# Designing an antibody against a bacterial YjbQ family protein

The target is a bacterial protein of the YjbQ family, and the sequence used here may be just one domain of it. The site is an arginine-rich patch made up of a helix, a short piece of strand, nearby loops and the C-terminal tail.

Target sequence: MESFTVDTPGRDGMVEITDRVAQAISRSARRGGVAQIFVMHTTAGLCVNENADPDVVHDLLKEFDRLFPWEQPFHRHAEGNTAAHAKAILTGNSIAVPLRRNGRLDLGTWQGIYLCEFDGPRTRTVKVVVLEEANDDKID

The starting binder, an antibody Fv: VH: EVKLEESGGGLVQPGGSMKLSCAASGFKFSNFVIDWVRQSPEKGLEWVAEIDKSNGDIAIHYAESVKGRFTVSRDDSKSSVYLQMNSLRAEDTGIYYCSGDNFDYWGQGTLVTVSA VL: QVVLTQSPGIMSASPGEKVTITCSASSSAGAIYWFQQKPGTSPKLWIYSTSKLASGVPARFRGSGSGTSYSLTISRMEAEDAATYYCQQRLLNTYTFGGGTKLEIK

This is the structural model for those sequences.
């Protein structure tokens, strides 16, 4: 199991971590399987999304703010960050990415792995576990 | 028992072409990775190209030094991978290995000599 | 592209001597793989994922390192360990090898 940290710059943001995940899995992945990725926080999430047009990130953050405004009269949580908890639940705290036969992340051309910050700036911890598939490709 | 056997090497003039073959046995070809690696006294081991087939999806990558000149192909019915080498240069001289299953298995190599 | 620099290029060791071969990467490599090659033979995978021994590799071999600095260590040199050792990185879509270290027995 591998671990790394990400410094996030603002209250809301999406930080591409594809290369960090690739470095982390290279220490254990050398065959096909799955990379399980987990963020160790209740106010940050993970997703796979388009990494080619930064306007997608801008638009998504606006959509999240429309769904979960920062303040609502019914929020009782003392820290005042219920919106961040809601956004984190919506994106989820884990994703699974398949590995190619050569151990590399099997992502489409425009896909990136993002850490989604909803209550920053903060230092966030990401964990990566490689689950190797059984090696049944040999012929007796 | 996994076995890899390269063939097709020999002497060729600069600017010429040559096709190498890598025959594999003991290996499930529906999901495979084959890499071409060459070796010379001047440069040691140098990765050349990779053909990766994962769940029917093929990805091919080339070292920058051979991109545009070399082409990898495969023939599943013959359990073989090929390296077509064009516009050969003296610096392409070396022993060419095919390596399988993420460099776990290596053939014995085939010598390519590019000389005037 | 990650460049690997091995040191030393050539070395000799007496039987029973501890041997250390280094592999420096121009940027973080994630993991390093080691290959042993004897004259007239193909390379063999020797150490994978930085520290794991390939099948049949004697326990006197050890791999270690992280980031840009990696090493292969033999706790006690044996005559059959004389060979050339290459390090390799596999980050992203490229593979690069170090220049090799020729290890000779005294």
């Amino acid at each position: 199991m591998e671990s790394f940290t990400v410094d996030t710059p603002g209250r809301d943001g999406m930080v591409e971590i594809t290369d960090r995940v690739a470095q982390a899995i290279s220490r254990s992945a050398r065959r096909g399987g799955v990379a399980q990725i987990f963020v160790m926080h209740t106010t940050a999430g993970l997703c796979v999304n388009e990494n080619a047009d930064p306007d997608v990130v801008h638009d998504l953050l606006k959509e999240f703010d429309r769904l979960f405004p920062w303040e609502q009269p019914f929020h009782r949580h003392a820290e005042g960050n219920t919106a961040a908890h809601a956004k984190a639940i919506l994106t989820g705290n884990s994703i699974a990415v398949p590995l190619r036969r050569n151990g590399r992340l099997d992502l489409g051309t425009w896909q990136g792995i993002y850490l989604c910050e909803f209550d920053g700036p903060r230092t966030r911890t990401v964990k990566v576990v490689v689950l190797e598939e059984a090696n049944d490709d040999k012929i007796d | 028992e996994v076995k890899l056997e390269e063939s097709g090497g020999g002497l060729v003039q600069p600017g010429g072409s040559m096709k190498l073959s890598c025959a594999a046995s003991g290996f499930k070809f529906s999901n495979f990775v084959i890499d071409w690696v060459r070796q010379s006294p001047e440069k040691g081991l140098e990765w050349v190209a990779e053909i990766d087939k994962s769940n029917g999806d093929i990805a091919i990558h080339y070292a920058e030094s051979v991109k545009g000149r070399f082409t990898v192909s495969r023939d599943d019915s013959k359990s073989s991978v090929y390296l077509q080498m064009n516009s050969l240069r003296a610096e392409d001289t070396g022993i060419y290995y095919c390596s399988g299953d993420n460099f776990d298995y290596w053939g014995q190599g085939t010598l390519v000599t590019v000389s005037a | 592209q990650v460049v690997l620099t091995q040191s030393p290029g050539i070395m000799s060791a007496s039987p029973g001597e501890k041997v250390t071969i280094t592999c420096s990467a121009s940027s973080s490599a994630g993991a390093i793989y080691w290959f042993q090659q004897k004259p007239g033979t193909s390379p063999k995978l020797w150490i994978y994922s930085t520290s794991k021994l390939a099948s049949g590799v004697p326990a006197r071999f050890r791999g270690s390192g992280s980031g840009t600095s990696y090493s292969l260590t033999i706790s006690r040199m044996e005559a059959e360990d004389a060979a050339t050792y290459y390090c390799q990185q596999r980050l992203l879509n490229t593979y690069t090898f170090g220049g090799g270290t020729k290890l000779e027995i005294k």

All structures and binding effects here are computed rather than measured, so they may be mistaken. Binder residues carry H: or L: for the heavy or light chain, target residues have no prefix, and numbering runs sequentially along each chain. Each round changes the reference, the best design so far.

Round 1. L:L92Y brings a predicted gain in binding. The leucine in CDR-L3 offers only a backbone hydrogen bond to Arg104. Tyrosine keeps that bond and also rests against Asp19 on the target's helix, so the larger ring probably helps by covering surface that leucine leaves unused. This design becomes the reference.

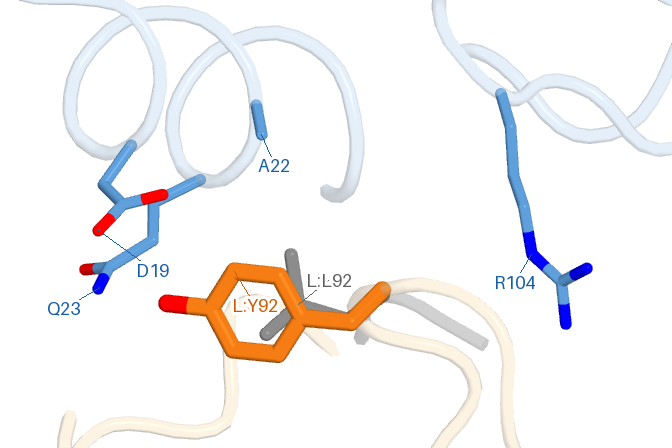
L:L92Y near Asp19, Gln23 and Arg104, with the old side chain in gray, the new one in orange and target residues in blue. These views use one predicted model apiece and draw its polar contacts as dashes; some don't hold up in repeat predictions, and the text doesn't count them.

Round 2. Bearing H:Y105Q/L:Y48W, the binder is predicted to hold the target less strongly. H:Tyr105 in CDR-H3 lies against Lys138 and hydrogen-bonds to it, whereas glutamine finds no lasting contact. At framework position L:48, tryptophan leans on Arg30 as tyrosine does. The lost grip on the tail is the likelier cause, outweighing new light-chain contacts with Arg27 and Arg104. Neither change is kept.

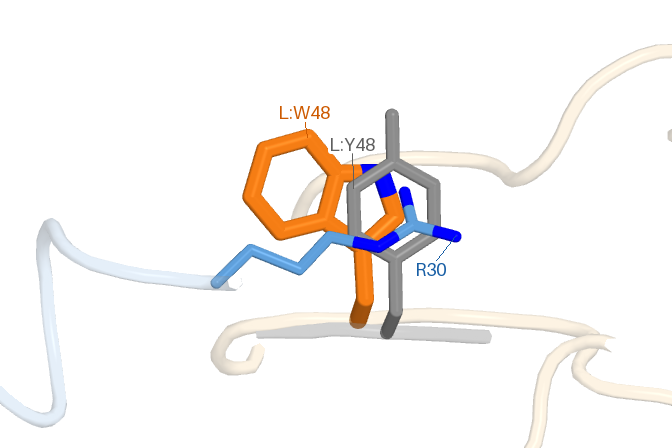
L:Y48W beside Arg30.

Round 3. The computed effect of H:F27L on binding is about neutral. Phenylalanine and leucine at this CDR-H1 position both merely graze Asp137, Lys138 and Ile139, which suggests the ring matters little to the interface. A hydrogen bond from L:Ser28 to Gln23 disappears at no evident cost. The reference stays.

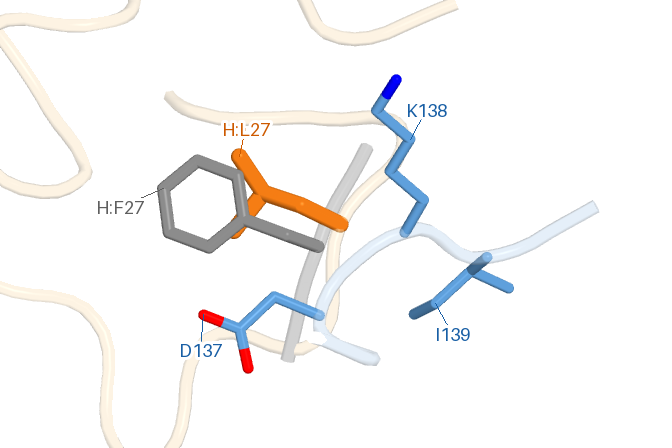
H:F27L next to Asp137, Lys138 and Ile139.

Round 4. The H:N31D/H:S54Q/H:D57E variant's predicted affinity falls sharply. In CDR-H1, H:31 trades packing against Arg101 for a backbone hydrogen bond to it. In CDR-H2, H:Gln54 keeps serine's contacts with Arg100 and the Arg101 backbone. H:Glu57, however, loses aspartate's salt bridge to Arg100, perhaps because the extra carbon misplaces the charge. The blame cannot be divided, and all three are dropped.

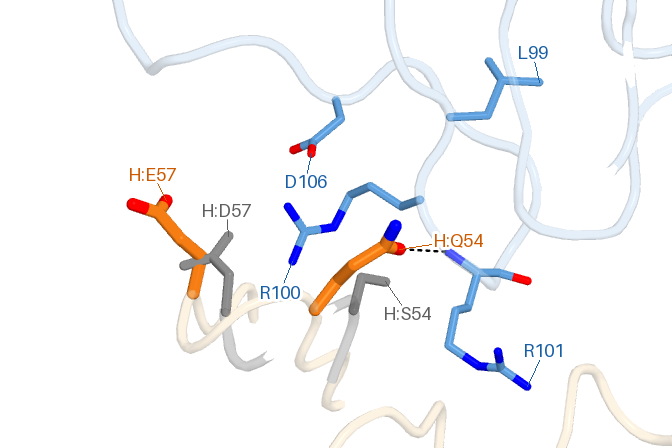
H:S54Q/H:D57E with Leu99, Arg100, Arg101 and Asp106.

Round 5. With H:D52P/L:S49T, the modelled complex seems far more loosely bound, and the binder has no reliable placement. H:Asp52 in the reference holds Arg100 through a salt bridge, packing and a backbone hydrogen bond, while L:Ser49 in CDR-L2 only brushes Arg27 and Arg30. Proline removes the charge and constrains the backbone, making it the main suspect. The pair is discarded.

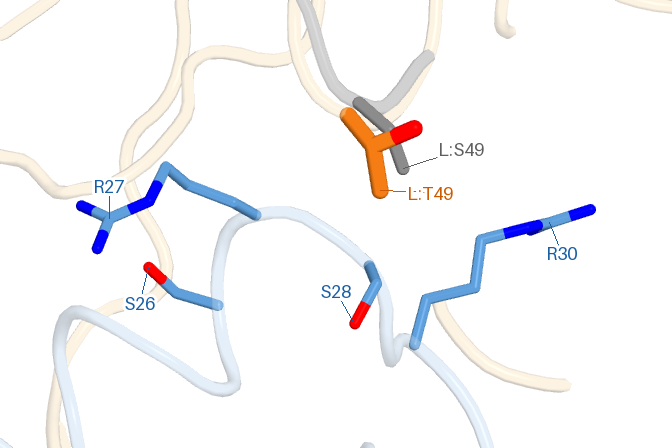
L:S49T near Ser26, Arg27, Ser28 and Arg30.

Round 6. H:I58P/L:Y48E/L:Y95T leads to a predicted loss of binding. L:Glu48 swaps packing on Arg30 for a salt bridge. L:Thr95 still hydrogen-bonds to Arg104, but no longer lies against it as tyrosine does. H:Pro58 gives up a faint contact with Arg100 and may distort CDR-H2, since H:Ser54 lets go of the target and H:Glu50 switches from Arg104 to Arg100. The reference is unchanged.

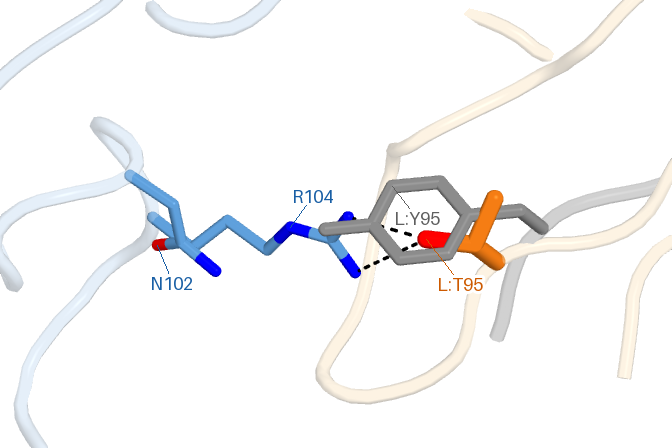
L:Y95T beside Asn102 and Arg104.

Round 7. Carrying H:S54N, the binder is expected to bind less strongly. Serine sits against Arg100 and hydrogen-bonds to the Arg101 backbone. Asparagine touches both arginines but loses the bond. The small hydroxyl seems to fit this spot better than a bulkier amide, and serine stays.

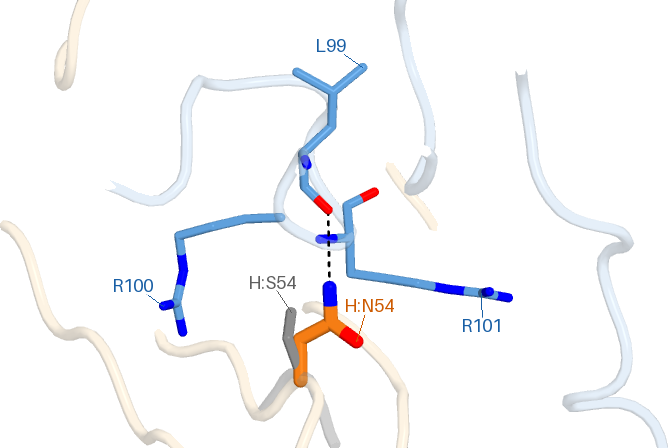
H:S54N with Leu99, Arg100 and Arg101.

Round 8. The modelled effect of H:D52E/L:N93D is favorable. H:Glu52 retains the packing and salt bridge with Arg100, though not the backbone hydrogen bond. L:Asp93, like the asparagine before it, hardly reaches Arg104. The contacts do not explain the gain, although added negative charge may suit so basic a site. Both changes enter the reference.

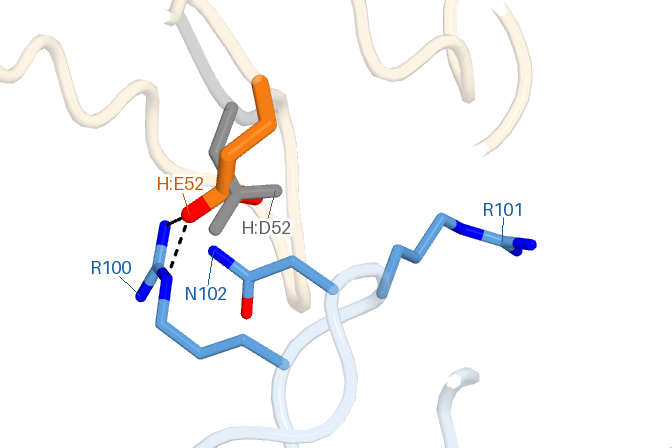
H:D52E near Arg100, Arg101 and Asn102.

Round 9. For H:S54Q/H:D57E/L:I32V, predicted affinity drops steeply. H:Gln54 loses the bond to the Arg101 backbone and only skims Arg100, and H:Glu57 loses its hold on Arg100 altogether. L:32 in CDR-L1 makes no stable contact as either residue. The same heavy-chain pair appears in round 4, so lengthening these CDR-H2 side chains is the probable problem. Nothing carries forward.

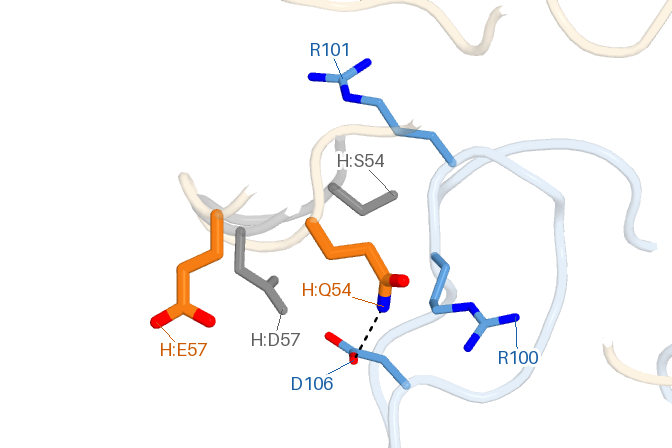
H:S54Q/H:D57E with Arg100, Arg101 and Asp106.

Round 10. With H:S54A/L:Y95P, the complex looks much looser in the prediction. Alanine has no hydroxyl to offer the Arg101 backbone and also leaves Arg100, so small size alone seems insufficient. Proline gives up tyrosine's hydrogen bond and packing with Arg104, and H:Asp57 releases Arg100. New contacts with Arg101 and Asn102 apparently cannot compensate, and both changes are dropped.

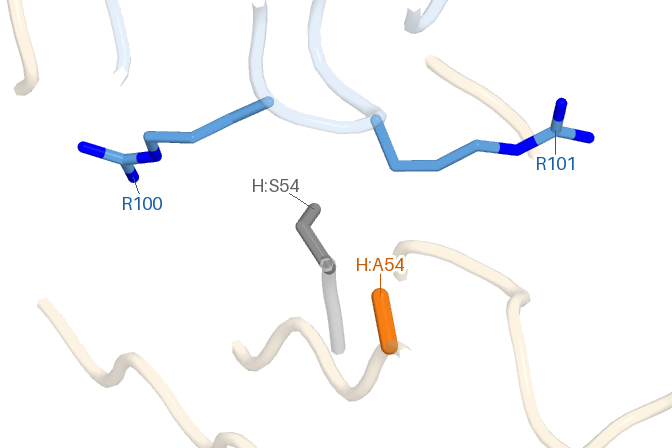
H:S54A beside Arg100 and Arg101.

Round 11. H:E52V/H:S54Q comes out as a predicted loss. Valine settles against Asn102 but cannot replace glutamate's salt bridge to Arg100. H:Gln54 keeps serine's contacts and adds packing on Arg101. L:Asp93 picks up Arg100, while H:Asp57 loses it and H:Glu50 loses Arg104. The weaker charge pairing from CDR-H2 plausibly accounts for the result, and the reference stands.

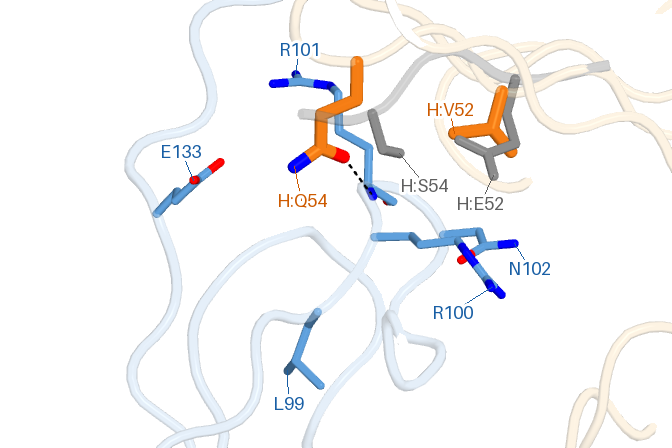
H:E52V/H:S54Q with Leu99, Arg100, Arg101 and Asn102.

Round 12. Given H:E52W/H:D104E/L:Y92H, the binder is predicted to bind far less strongly, and no dependable arrangement of the complex emerges. In the reference, H:Glu52 pairs with Arg100, H:Asp104 pairs with Arg30 and Arg31, and the L:Tyr92 backbone bonds to Arg104. A bulky, uncharged tryptophan facing Arg100 is a reasonable suspect, but any of the three could contribute. None is kept.

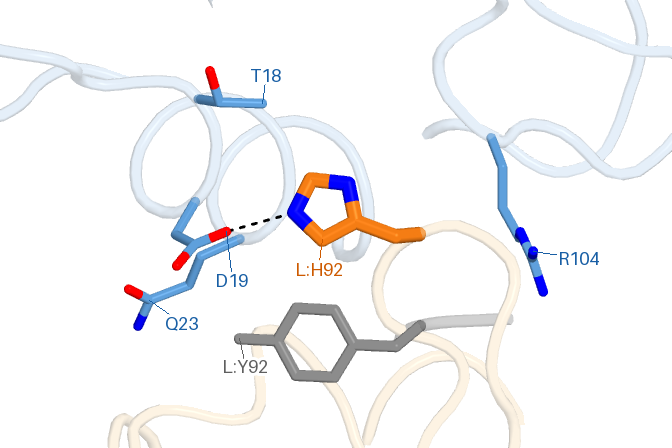
L:Y92H near Thr18, Asp19, Gln23 and Arg104.

Round 13. The predicted effect of L:I32V/L:T94P is favorable. Neither new residue holds the target, and the old threonine only grazes Arg104, so the benefit is presumably indirect. Proline may reshape CDR-L3: L:Tyr92 gains a hydrogen bond to Asp19, and L:Asp93 forms a salt bridge with Arg104. That arginine loses its bonds to H:Glu50, L:Tyr92 and L:Tyr95, while H:Asn55 gains one to the Leu99 backbone. Both changes join the reference.

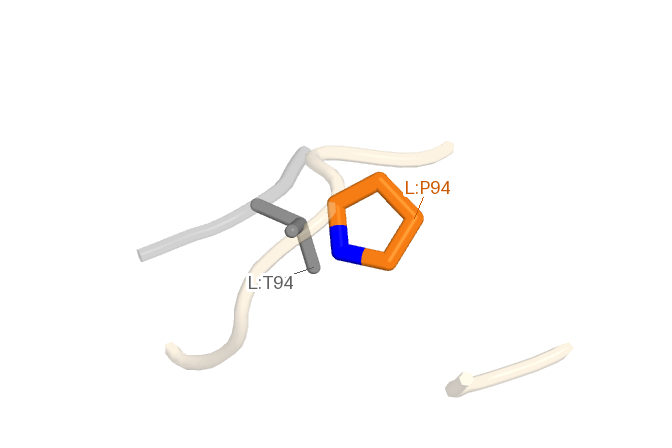
L:T94P, with no target residue close enough to be drawn.

Round 14. The H:S30K/H:F103Y/L:S49N variant's predicted affinity increases. Where serine only brushes the end of the helix, L:Asn49 rests on Arg27 and hydrogen-bonds to the Ala29 backbone. H:30 stays clear of the target before and after. H:Tyr103 comes just within reach of Arg30, which phenylalanine does not, and neighboring H:Asn102 gains contacts with that arginine. Asparagine makes the most visible difference, but its share is not isolated. All three are kept.

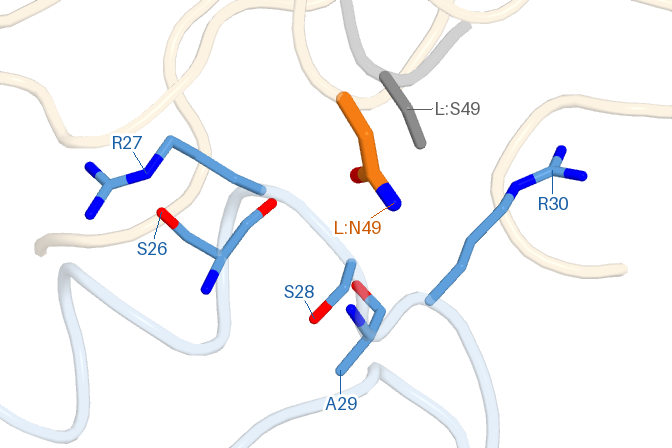
L:S49N with Arg27, Ala29 and Arg30.

The round 14 design is the best overall, with a confidently modelled interface and far better predicted binding than the start. It carries H:S30K/H:D52E/H:F103Y and L:I32V/L:S49N/L:L92Y/L:N93D/L:T94P.

Final sequence: VH: EVKLEESGGGLVQPGGSMKLSCAASGFKFKNFVIDWVRQSPEKGLEWVAEIEKSNGDIAIHYAESVKGRFTVSRDDSKSSVYLQMNSLRAEDTGIYYCSGDNYDYWGQGTLVTVSA VL: QVVLTQSPGIMSASPGEKVTITCSASSSAGAVYWFQQKPGTSPKLWIYNTSKLASGVPARFRGSGSGTSYSLTISRMEAEDAATYYCQQRLYDPYTFGGGTKLEIK

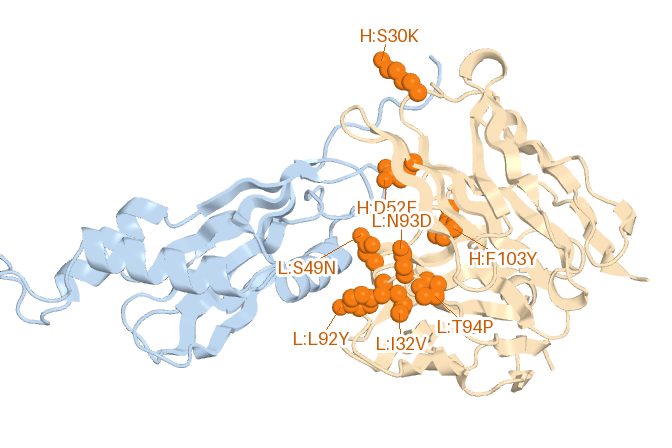
The final complex, with the target in pale blue, the binder in pale orange and side chains that differ from the start as orange spheres.

So what does this target want? The predictions favor acidic side chains facing its arginines: glutamate or aspartate at H:52 and aspartate at H:57 for Arg100, H:Asp101 and H:Asp104 for the Arg30 and Arg31 pair, and L:Asp93 for Arg104. They also favor compact polar residues that reach the target's backbone, notably H:Ser54 at Arg101, along with H:Asn55, H:Asn102 and L:Asn49.

Tyrosines supply both surface and polarity, with L:92 on Asp19 and Gln23, L:48 on Arg30, L:95 on Arg104 and H:105 on Lys138. Backbone hydrogen bonds from H:Gly26 and H:Lys28 help secure the tail.

The predictions argue against replacing H:Ser54, removing the charge at H:52, lengthening H:Asp57, putting proline into CDR-H2 or giving up the rings at L:95 and H:105. Apart from H:Ser54, these warnings rest on changes made in combination, so they are less certain.